A phenylalanine on one helix of the target joined a neighbouring phenylalanine and a methionine in a broad hydrophobic patch, and the tail of a 91-residue, two-helix minibinder lay across it. The target was a primate protein containing the inhibitor of growth N-terminal histone-binding domain. All structures and binding effects here were computed, and only experiments could confirm them.

Target sequence: MLYLEDYLEMTEQLPMDLRDRFTEMREMDLQVQNAMDQLEQRVSEFFMNAKKNKPEWREEQMASIKKDYYKALEDADEKVQLANQIYDLQHL

Starting binder: MKAEKAEKELEKLNIRLDKLREKEGKIYGKIVKAISKEIKLKIEDKDDEEKKEVKKEIKELLLELLEKTKKTDKFMKLAFEKFEENYKKLN

That phenylalanine was target F47, and binder F83, Y87 and L90 covered its patch. The binder's first helix ran past target E40 and D29 toward F22.

The first design, I58M + F80K + L90R, was predicted to be very harmful. It gave no reliable pose, so only the old contacts offered clues. Binder I58 had touched target Q90, F80 had rested against target Y69, Y70 and L73, and L90 against target F46 and F47. Charges probably suited those last two hydrophobic surfaces poorly.

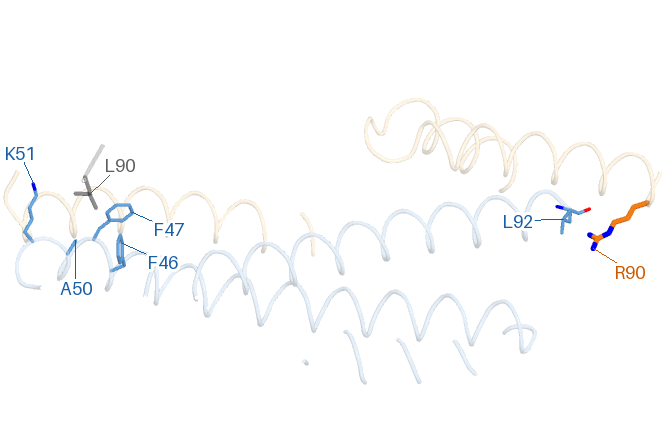
L90R laid onto the earlier pose near target F46 and F47, with the old side chain gray, the new one orange and target residues blue. Dashes in these pictures mark polar contacts in a single prediction; some don't hold up in repeat predictions, and the text doesn't count them.

N14F + L62E was predicted to be helpful and became the running best. Binder N14 had touched only target E40, whereas the phenylalanine also reached M36 and V43, plausibly burying more nonpolar surface. Binder E62 kept the leucine's contact with target Q90 but lost target Y87. Neither mutation was tried alone.

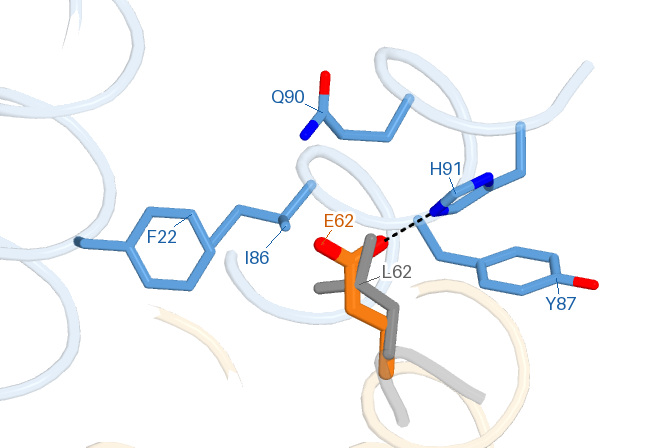
L62E beside target Y87 and Q90.

For R21Y + L65M + E84S + L90R, the prediction was very harmful. The binder could not be placed reliably. Its R21 had touched target Q33, its L65 target M25, and its E84 had paired with target K66. Arginine again replaced the leucine on target F46 and F47, making it a suspect, though never an isolated one.

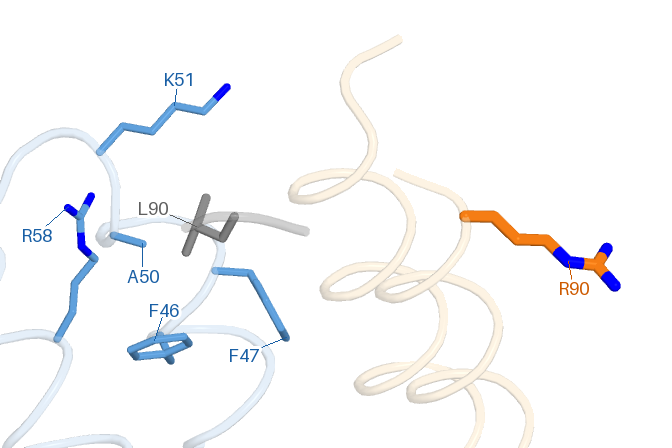
L90R overlaid on the earlier pose near target F46, F47, A50 and K51.

E62H + A79I was predicted to be harmless, and like every neutral design it was not carried forward. The histidine added target I86 and Y87 to the Q90 contact, while the isoleucine found no steady partner.

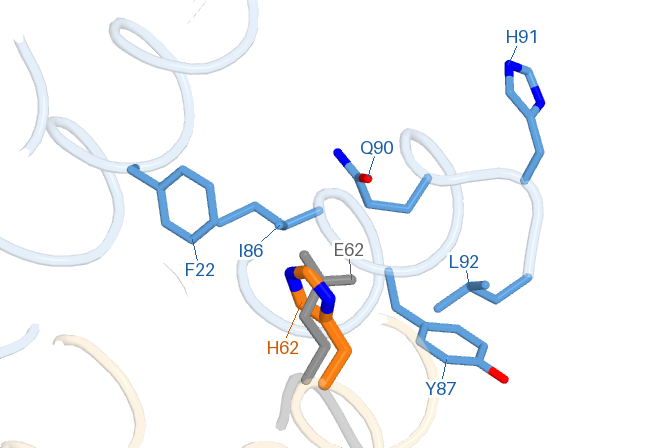
E62H among target I86, Y87 and Q90.

E7R + F83Y came out as harmful in the prediction. Binder R7 extended from target F47 to S44 and M48, and Y83 kept the phenylalanine's target neighbours V43, F47, M62 and I65. A hydroxyl may have been costly in that greasy setting, and the salt bridge to target K66 also disappeared.

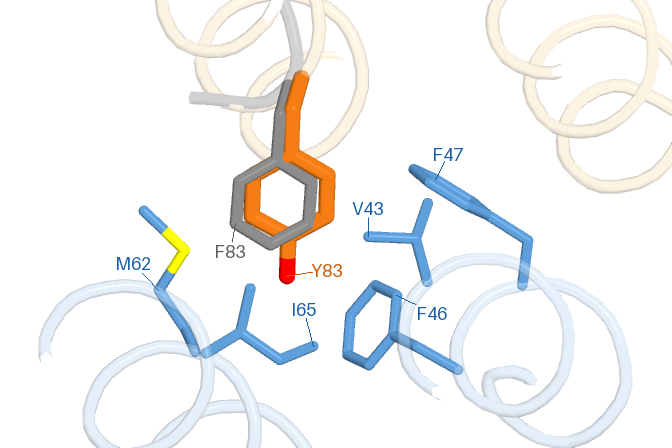
F83Y among target V43, F47, M62 and I65.

E7S + F14L + Y87F + N91K was predicted to be severely harmful. The smaller side chains at binder positions 7 and 14 let go of target F47, M36 and V43. Those losses may have outweighed the new contacts of binder F87 with target R58 and E59, and a salt bridge from binder K91 to that same glutamate.

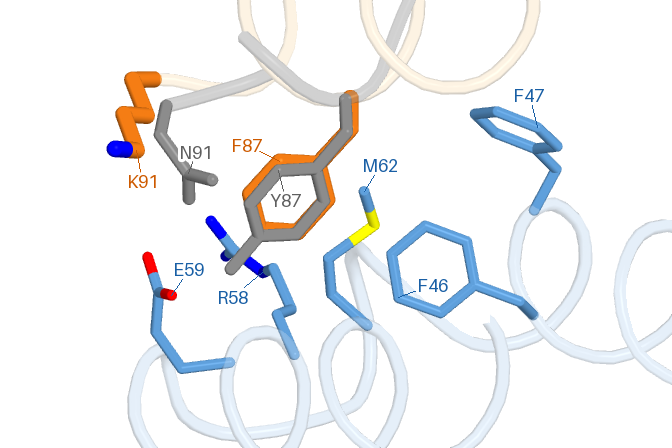
Y87F and N91K near target F46, R58, E59 and M62.

With E62R + L63F + K70L + A79V, the predicted effect was harmless. Binder R62 picked up target Y87 as F63 nearly lost it, perhaps an even trade. Binder L70 lay on target V80 as the lysine had, and V79 made no lasting contact.

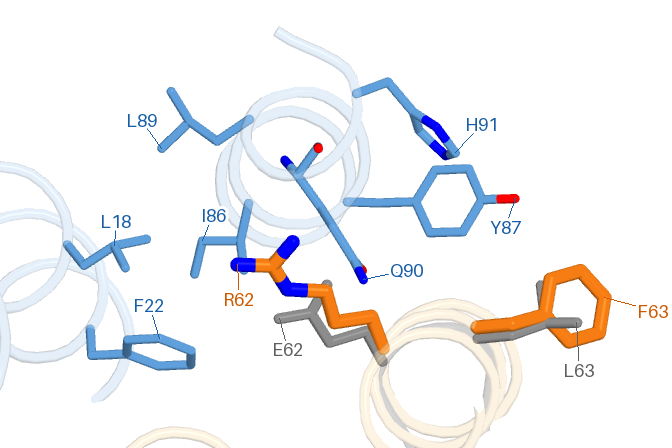
E62R and L63F near target Y87 and Q90.

V32D + S36T + Y87F was predicted to be helpful, and all three were carried forward. Binder V32 and S36 had lacked steady partners in the running best. Now D32 formed a salt bridge with target R19 and T36 hydrogen-bonded to it, offering oxygens to a positively charged group rich in donors. Binder F87 kept target F46 and M62 and added R58 and E59. It had done so in a harmful design too, which made the arginine contacts an attractive but unproven explanation.

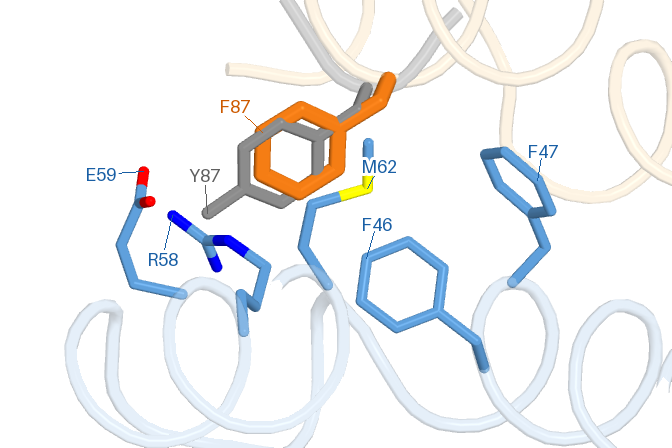
Y87F against target F46, R58, E59 and M62.

K42V + L63G + T69F + F80L, predicted to be helpful, became the running best. Binder V42 settled on target P15, which the lysine had only grazed. The ring of binder F69 kept target M25 and K79 and exchanged V80 for D29 and A83. This packing apparently outweighed binder G63 drawing away from target Y87 and L80 losing target K66.

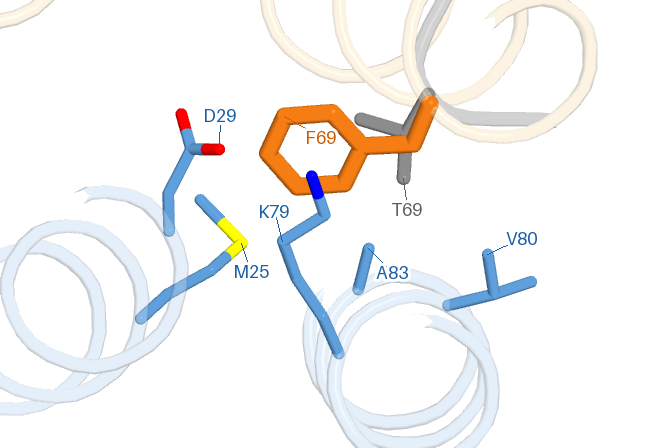
T69F among target M25, D29, K79 and A83.

D48K + D73T was computed to be harmless. Binder position 48 had no steady contact before or after. The threonine removed a negative charge near target D77 but only brushed the surface, suggesting that the repulsion had cost little.

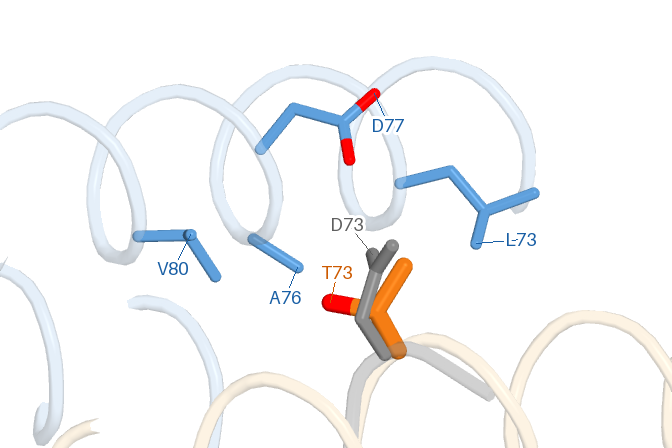
D73T near target L73, A76, D77 and V80.

The prediction for Y28F + I31L + T72E was neutral. Binder F28 gave up the hydrogen bond to target D29 but gained F22 and M25, while L31 stayed on target F22. Binder E72 paired with target K79 yet sat near target D29, so attraction and repulsion may have cancelled.

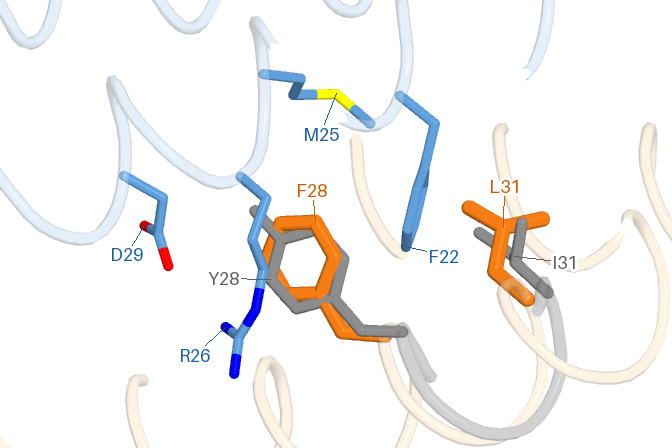
Y28F and I31L near target F22, M25, R26 and D29.

R21S + I58V + K59Y was predicted to be harmless. The serine lost the salt bridge to target D37, and the valine touched target F22 in place of L18. The tyrosine's hydrogen bonds to target Y87 and H91 possibly made up the difference.

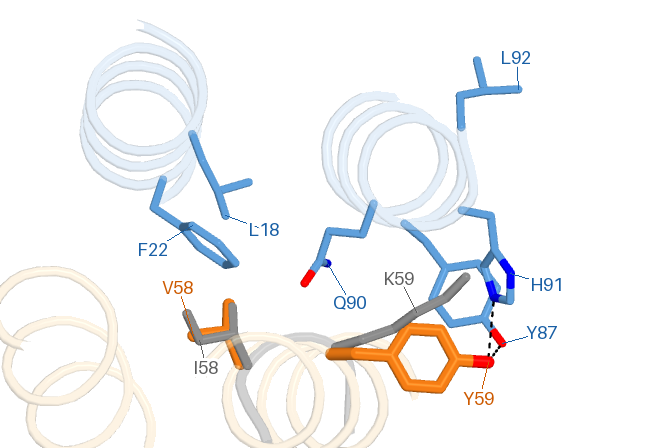
K59Y and I58V near target F22, Y87, Q90 and H91.

D48K + E84I also emerged as harmless in the model. Binder K48 this time found target E5, while I84 kept target M62 but gave up the salt bridge to K66. The bridge to target R19 went too, so neither pair seemed indispensable.

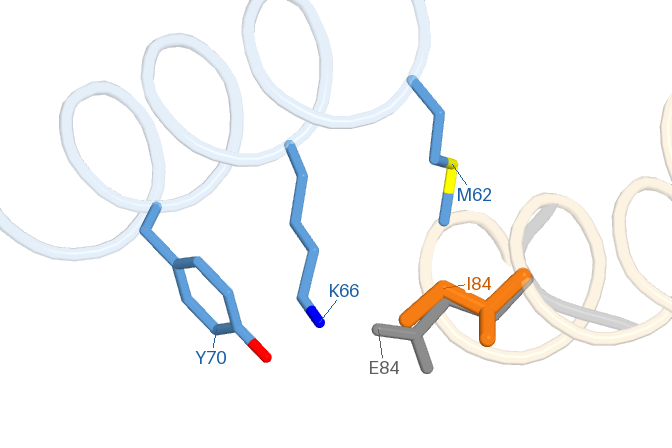
E84I beside target M62 and K66.

L66E + K77F + N91P was predicted to be harmful. Binder L66 had nestled against target A83 and N84, which the glutamate hardly reached, perhaps because a carboxylate prefers water. Binder F77 largely lost target L73, and the proline's new contacts with target K51 and R58 apparently did not compensate.

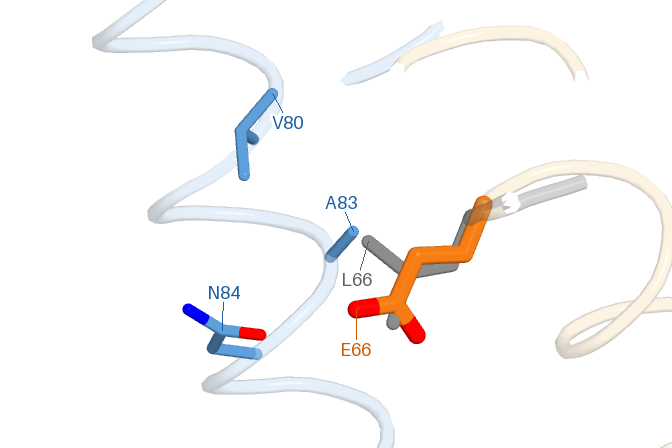
L66E near target V80, A83 and N84.

For E7S + R21Y + I31L + I39L, the computed effect was harmful. Both leucines kept the isoleucines' target partners, F22 for one and P15 and M16 for the other. The serine lost a glancing contact with target F47, and the tyrosine lost the salt bridge to target D37. A harmless design had also lost that bridge, so the contacts left this result unexplained.

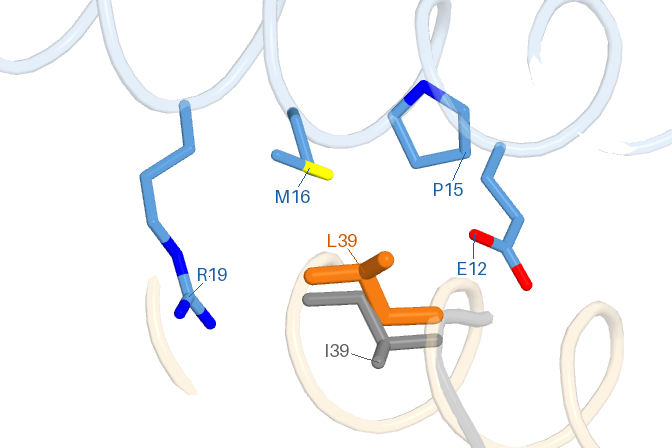
I39L beside target P15 and M16.

E7L + Y28F was predicted to be harmless. Binder L7 packed against target S44 and F47, where the glutamate had only skimmed the ring. Binder F28 again traded its hydrogen bond to target D29 for packing on M25, suggesting that the hydroxyl was optional.

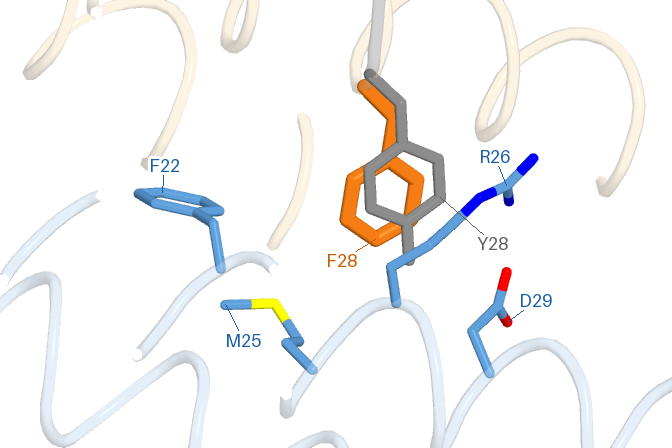
Y28F near target M25, R26 and D29.

E24D + Y28W + I58V + F87H was predicted to be very harmful. Binder D24 remained near the like charge of target D29, W28 kept the hydrogen bond to it while adding target F22 and M25, and V58 shifted to target F22 as before. Binder H87, however, retained only target M62 and lost F46, R58 and E59. That smaller, more polar ring was a plausible cause, though the tryptophan's bulk could not be excluded.

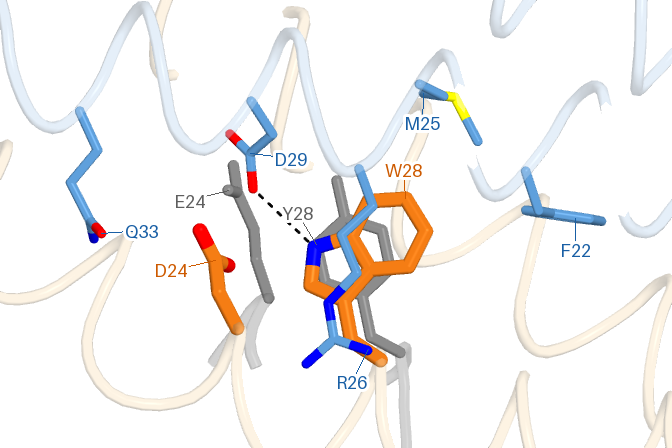
Y28W and E24D near target F22, M25, R26 and D29.

The best design overall carried N14F + V32D + S36T + K42V + L62E + L63G + T69F + F80L + Y87F, and was predicted to bind far better than the start, with a confidently modelled interface.

Final binder: MKAEKAEKELEKLFIRLDKLREKEGKIYGKIDKAITKEIKLVIEDKDDEEKKEVKKEIKELEGELLEKFKKTDKFMKLALEKFEENFKKLN

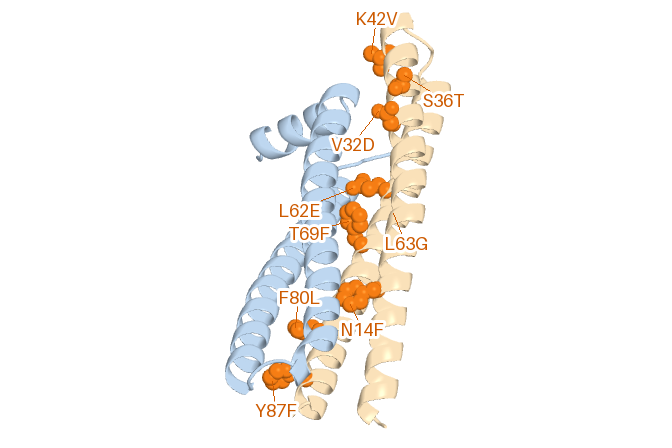
The final complex, with the target pale blue, the binder pale orange and side chains that differ from the start as orange spheres.

Because the mutations came in groups, the lessons for single positions remained inferences. The predictions favored nonpolar cover for target F46, F47 and M62, supplied by binder F83, F87 and L90. Along the middle, they favored phenylalanines at binder positions 14 and 69, against target E40 and M25 respectively, with binder L66 on target A83 and L80 on target Y69 and Y70. At the far end, they favored an acid at binder position 32 and a hydroxyl at 36 facing target R19, with aliphatic side chains around target P15. Binder position 62 accepted several polar residues, and 28 either tyrosine or phenylalanine. Extra salt bridges were no guarantee of a predicted gain, and the designs to avoid were those that shrank binder F14, put charges at 66, 80 or 90, or brought more polar rings to 83 or 87.